An isoleucine, branched and water-avoiding, lies on a helix of the target, a bacterial CBS domain-containing protein. The binder is a 66-residue miniprotein. Every structure and every effect on binding described here is predicted by computation, not measured.

Target: MAAVREVMSETLFTVSPSTTVGEAVALMAQHRVGSMLVMDGTKLAGIFTERDTVRAISQSHDAPSHEVSSWMTQEPMTVGPDEQVEDALKTMLDNGFRHLPVVKDGEVIGIVSIRDLAG

Starting binder: MLSDERKREVAERKMKELGVNEENANNILWLFMDMGVPFKKDEEVEKFVKNLVRHYMYYVDRKANQ

A model of the two together, with the target as the first chain:
Amino acid sequence: MAAVREVMSETLFTVSPSTTVGEAVALMAQHRVGSMLVMDGTKLAGIFTERDTVRAISQSHDAPSHEVSSWMTQEPMTVGPDEQVEDALKTMLDNGFRHLPVVKDGEVIGIVSIRDLAG
Amino acid sequence: MLSDERKREVAERKMKELGVNEENANNILWLFMDMGVPFKKDEEVEKFVKNLVRHYMYYVDRKANQ
């Protein structure tokens, strides 16, 4: 029924591959978002999420200086803005993802989270 | 498993113990609760929160010194 474009966040929070885990964590906390898009120039290189943070903190005691590129999901799956919310949710559940970048014509235009869709 | 309320209480208490100011503590707490990590014991929450604070403060301290 609803399309992804209707529920996605159009405000993009981005970092570079060399951004540190500590910096990404602070940005997520300060902006109250569960993910950061990792952009290498105009290219979507990855996504760094709250789950990646959990792994990093659990496995690396004092590694806030590690780069997000070492923990992120590289070349993440994406969805189109005209896809149905139910299909996007299925993609997330089938692959264990809580966030998907929304891409139109090769450009990242938004992001959806499972929290936004499962409401 | 600890309830969300207990996890929140333990996290808040630990951040106060670590000297985290109110603004930073509120931001860190939001992220901590958003993560939804299951914990069985208070001590597990305390250890995790200490590391989360360390990651957050690494950035904040660097920005303040620029």

Each variant makes one swap in the baseline, the best design so far. The starting binder has no reliably modelled position on the target.

## M35W

What does the bulky ring of M35W do in binder helix 2?

Prediction: Predicted binding is weaker. Neither version docks reliably, so contacts cannot say why.

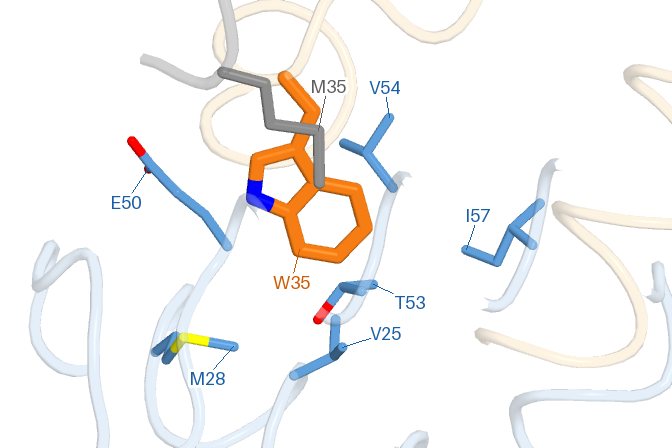
M35W near target M28, E50, T53 and V54, with the old side chain gray, the new one orange and target residues blue. These views use one predicted model apiece and draw its polar contacts as dashes; the discussion ignores those that don't recur across predictions.

## N27Y

How does N27Y, trading an amide for a phenol in helix 2, fare?

Prediction: The swap reduces predicted binding. The binder's placement stays uncertain, leaving the loss unexplained.

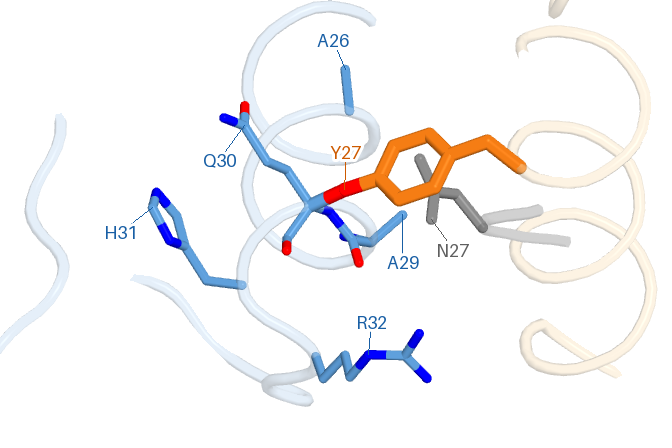
N27Y with target A29, Q30 and R32.

## M35S

What if M35S makes the binder's methionine small and polar?

Prediction: Predicted binding is reduced, again without a dependable complex. Methionine outperforms both a larger and a smaller replacement.

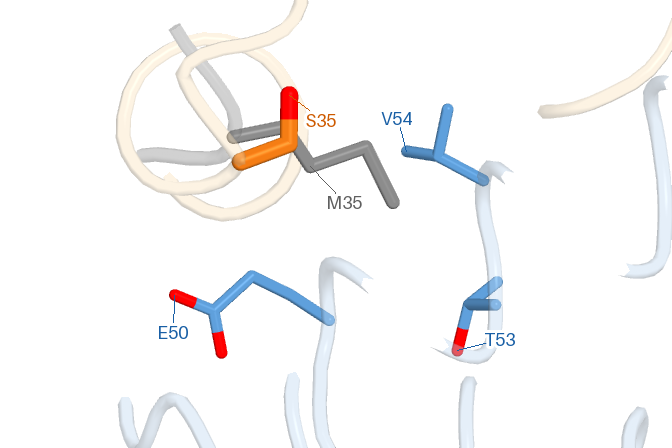
M35S beside target E50, T53 and V54.

## Y58L

What follows when Y58L removes an aromatic ring from binder helix 3?

Prediction: Weaker binding is predicted. There are no trustworthy contacts to compare.

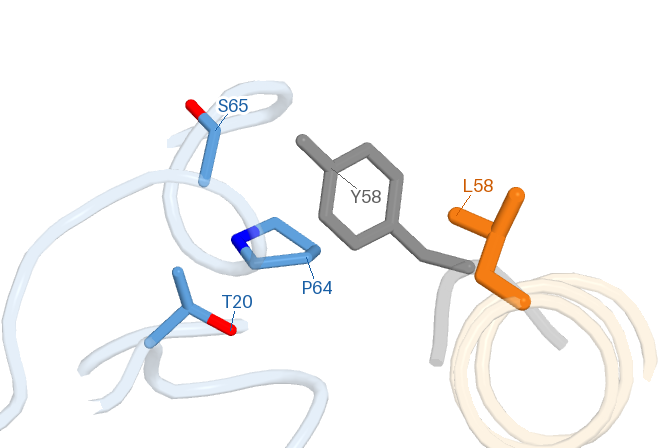
Y58L near target T20, P64 and S65.

## F48Y

Does the hydroxyl added by F48Y in helix 3 matter?

Prediction: It leaves predicted binding weaker. The docking is too uncertain to supply a cause.

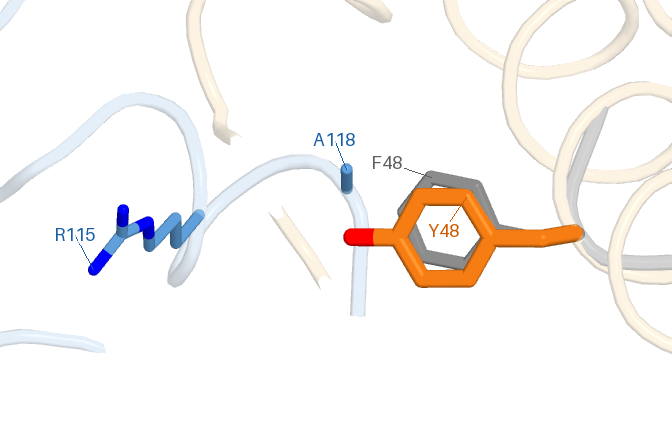
F48Y near target R115 and A118, with the old binder overlaid on the new pose.

## N27H

How does the polar ring of N27H compare with the binder's asparagine?

Prediction: Predicted binding is reduced, as with tyrosine. No convincing interface emerges to explain it.

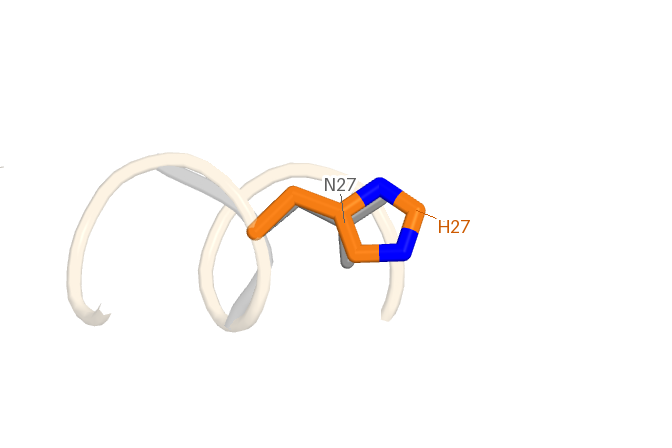
N27H with the old binder overlaid on the new pose and no target residue close enough to draw.

## R54K

What does R54K, exchanging positive side chains in binder helix 3, do?

Prediction: Predicted binding is essentially unchanged. The charge is preserved, the placement remains unresolved, and R54 stays.

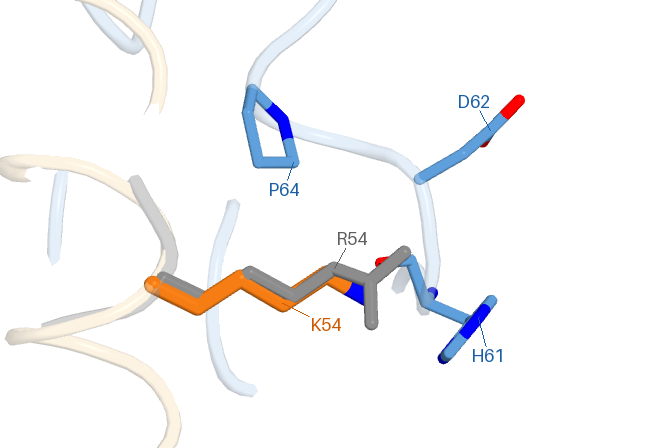
R54K beside target H61, D62 and P64.

## L31H

What happens when L31H makes a greasy position in helix 2 more polar?

Prediction: This variant has weaker predicted binding. With no settled complex, the reason is open, and the baseline is still the starting binder.

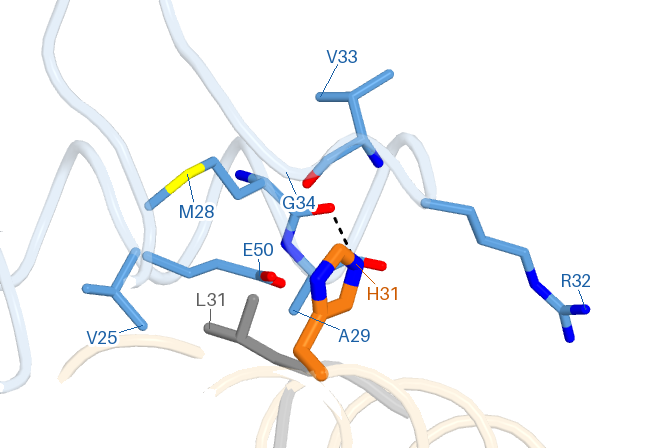
L31H near target M28, A29, R32 and V33.

## Y58W

What does enlarging the helix 3 ring with Y58W do?

Prediction: Predicted binding is much stronger. The binder now docks convincingly, with W58 against target T20, G22, P64 and S65. Glycine leaves room for a flat ring, and proline stacks well with aromatics. The broad indole probably covers this patch better than tyrosine or leucine can. Y58W enters the baseline.

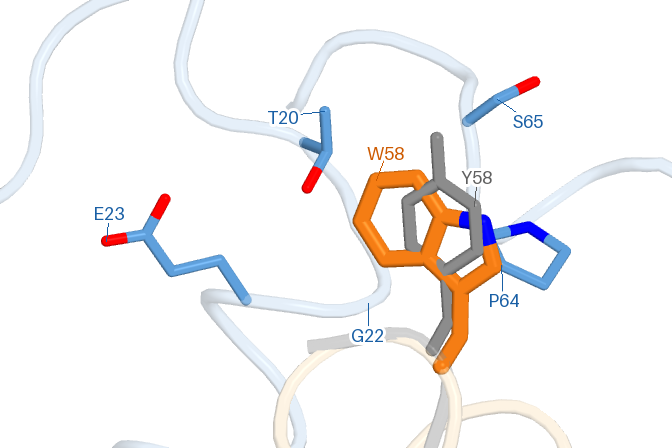
Y58W with target T20, G22, P64 and S65.

## Y59W

How does the same swap next door, Y59W, fare?

Prediction: Predicted binding is sharply reduced. Both rings lie against target G22, E23 and A26, so the extra bulk finds no new partner, while binder L31 loses touch with target M28. The larger ring may shift the binder, but the contacts do not explain so large a loss.

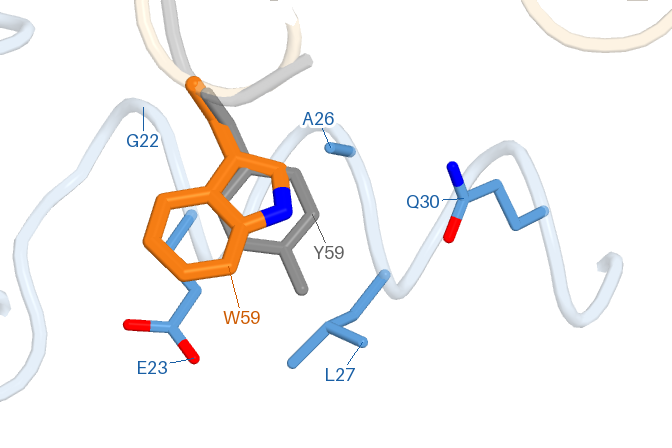
Y59W against target G22, E23 and A26.

## N51Q

What does lengthening an amide in helix 3 with N51Q do?

Prediction: The swap improves predicted binding. Both side chains touch target I57, and the extra methylene may sit more comfortably against its hydrocarbon. Glutamine also suits helices better than asparagine does. N51Q joins Y58W in the baseline.

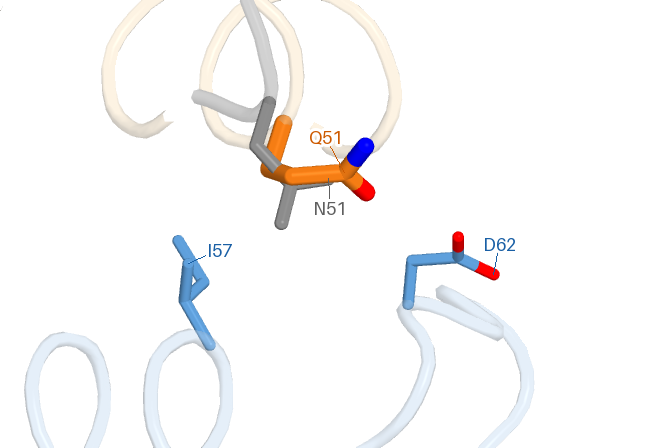
N51Q near target I57 and D62.

## D34G

What if D34G removes an acidic side chain from binder helix 2?

Prediction: Predicted binding is weaker. D34 forms a salt bridge with target R115 but sits near the like-charged E50. Glycine loses both interactions and keeps the backbone hydrogen bond to target R98. Binder W30 gains contact with R115, while binder L31 leaves target M28. The salt bridge plausibly outweighs the repulsion, though glycine may also loosen the helix.

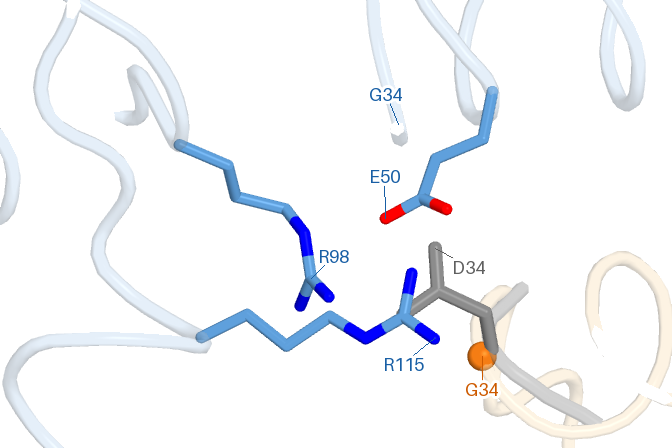
D34G with target E50, R98 and R115.

## Y59M

How does a flexible chain, Y59M, compare with the binder's tyrosine?

Prediction: Far weaker binding is predicted. Y59 rests on target E23 and A26 in this baseline, whereas the variant no longer docks reliably. Together with the tryptophan result, this suggests a need for tyrosine's particular shape or hydroxyl.

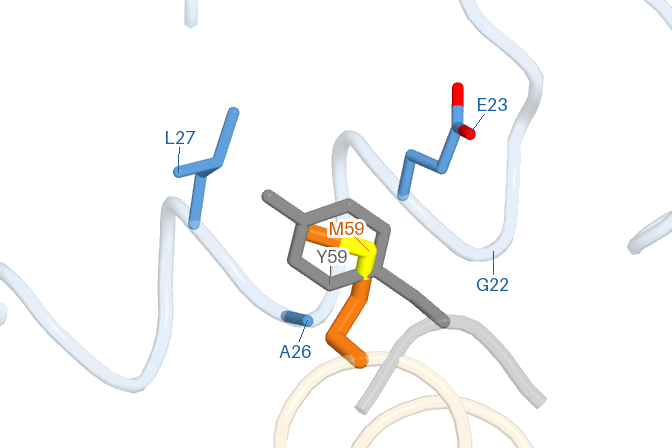
Y59M near target G22, E23 and A26.

## H55F

What does a nonpolar ring, H55F, do in helix 3?

Prediction: Predicted binding is improved. Histidine sits among target V21, V25, I57, A63 and P64, and phenylalanine keeps these neighbours and adds A56. This hydrocarbon pocket probably prefers a ring with no polar nitrogens to bury. Binder R54 also reaches target H61 and binder Y59 regains G22, although binder L31 loses target M28. The baseline becomes N51Q/H55F/Y58W.

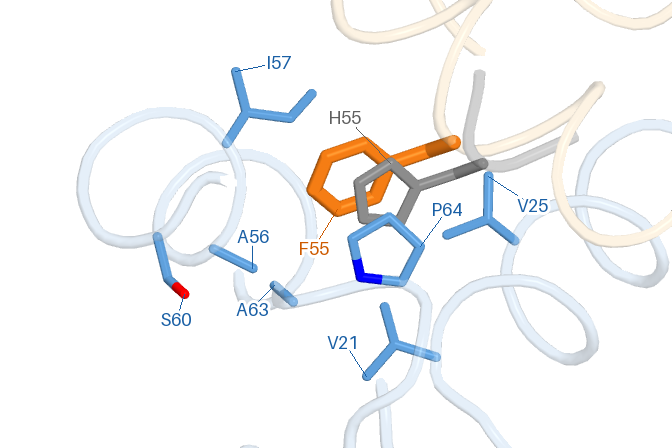
H55F among target V21, V25, A56, I57, A63 and P64.

## Q51W

What comes of placing a large aromatic in helix 3 with Q51W?

Prediction: Predicted binding is greatly reduced. Q51 leans on target I57, but with tryptophan the binder's placement becomes uncertain. The position seems to have room for a slightly longer amide, though not for a rigid double ring.

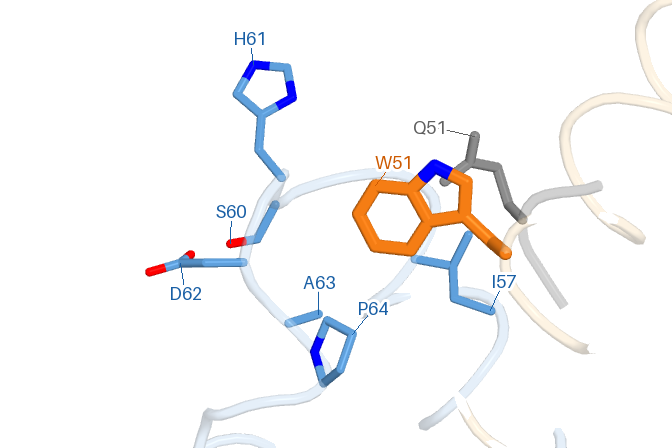
Q51W near target I57, S60 and H61.

## Y56M

How does Y56M, replacing another helix 3 tyrosine, fare?

Prediction: It makes predicted binding much weaker. Y56 covers target A26, A29 and Q30 and hydrogen-bonds to Q30. Methionine keeps the alanines and reaches V25, but loses Q30 entirely. Binder N27 also leaves Q30 and binder W58 leaves T20, while binder L31 and D34 come against target E50. Tyrosine's ring and hydroxyl probably help hold the whole binder in register.

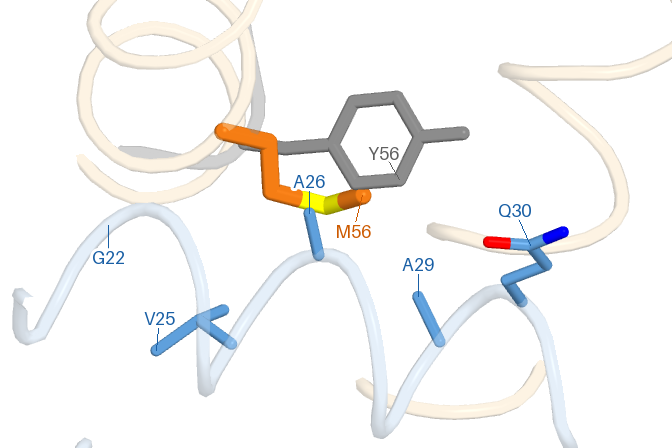
Y56M with target V25, A26, A29 and Q30.

## L52W

What does the added bulk of L52W do in helix 3?

Prediction: Predicted binding is far weaker. L52 meets target I57, a natural pairing of branched hydrocarbons, while the variant has no dependable docking. Tryptophan may crowd the gap between the helices.

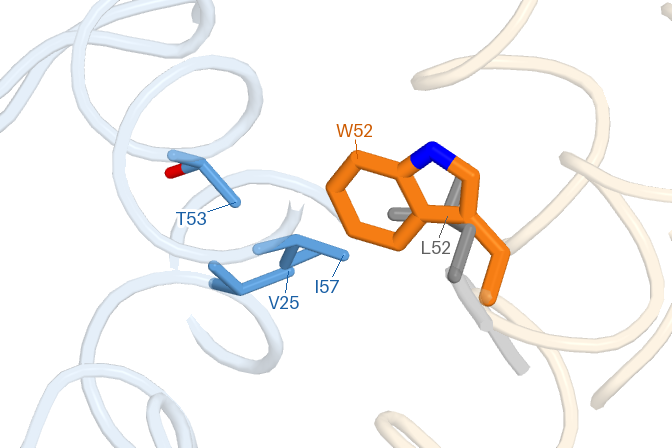
L52W beside target V25, T53 and I57.

## N26D

Does the negative charge of N26D in binder helix 2 matter?

Prediction: Predicted binding stays about the same. Both side chains only graze target R32, apparently too loosely for the opposite charges to count. N26 stays.

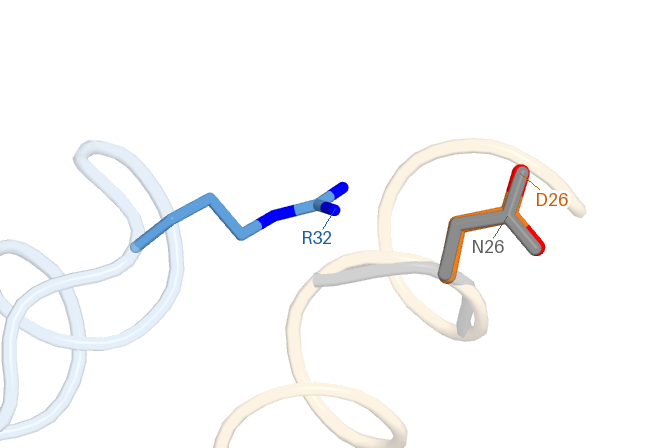
N26D near target R32.

## W30L

What happens when W30L shrinks an aromatic in helix 2?

Prediction: The variant shows greatly reduced predicted binding. W30 lies against target R32 and V33, where an indole can cover both arginine's long side chain and valine's methyl groups. With leucine the binder cannot be placed reliably, which suggests that the broad ring is needed.

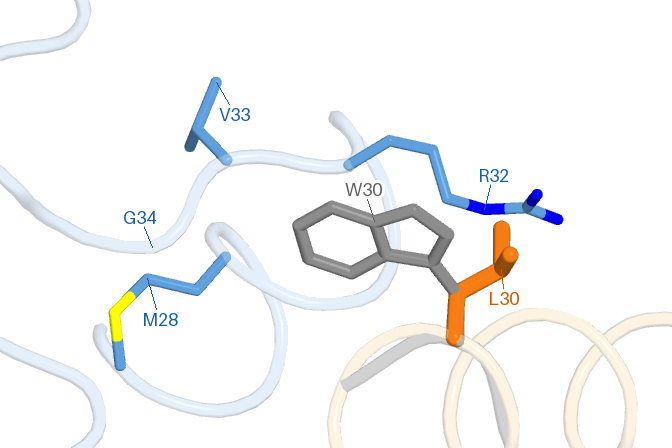
W30L near target R32 and V33, with the variant overlaid on the earlier design's pose.

## The resulting design

The best design is N51Q/H55F/Y58W. Its interface is modelled with confidence, and its predicted binding is much stronger than the starting binder's.

Final binder: MLSDERKREVAERKMKELGVNEENANNILWLFMDMGVPFKKDEEVEKFVKQLVRFYMWYVDRKANQ

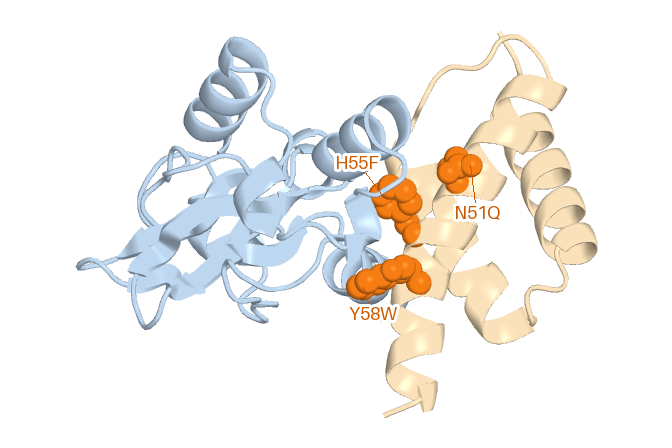
The final complex, with the target pale blue, the binder pale orange and the changed side chains as orange spheres.

## What this target wants

The predictions favor an aromatic face on binder helix 3. W58, the source of the largest gain, spreads over target T20, G22, P64 and S65, and F55 fills the nonpolar pocket around V21, V25 and I57. Tyrosine is preferred at binder position 56, where it hydrogen-bonds to target Q30, and at 59, over target G22, E23 and A26. Moderately sized Q51 and L52 suit target I57.

On binder helix 2, the predictions favor tryptophan at 30 against target R32 and V33, and aspartate at 34 paired with target R115. In the final model, binder N27 hydrogen-bonds to target R32, L31 touches A29, M35 meets E50, T53 and V54, and F48 touches V54 and I57. Swaps at these binder positions reduce predicted binding, but they come from designs without reliable docking and so teach less.

The predictions argue against tryptophan at binder positions 51, 52 and 59, methionine at 56 and 59, leucine at 30 and glycine at 34. Bulk appears to help only where the target offers a matching surface.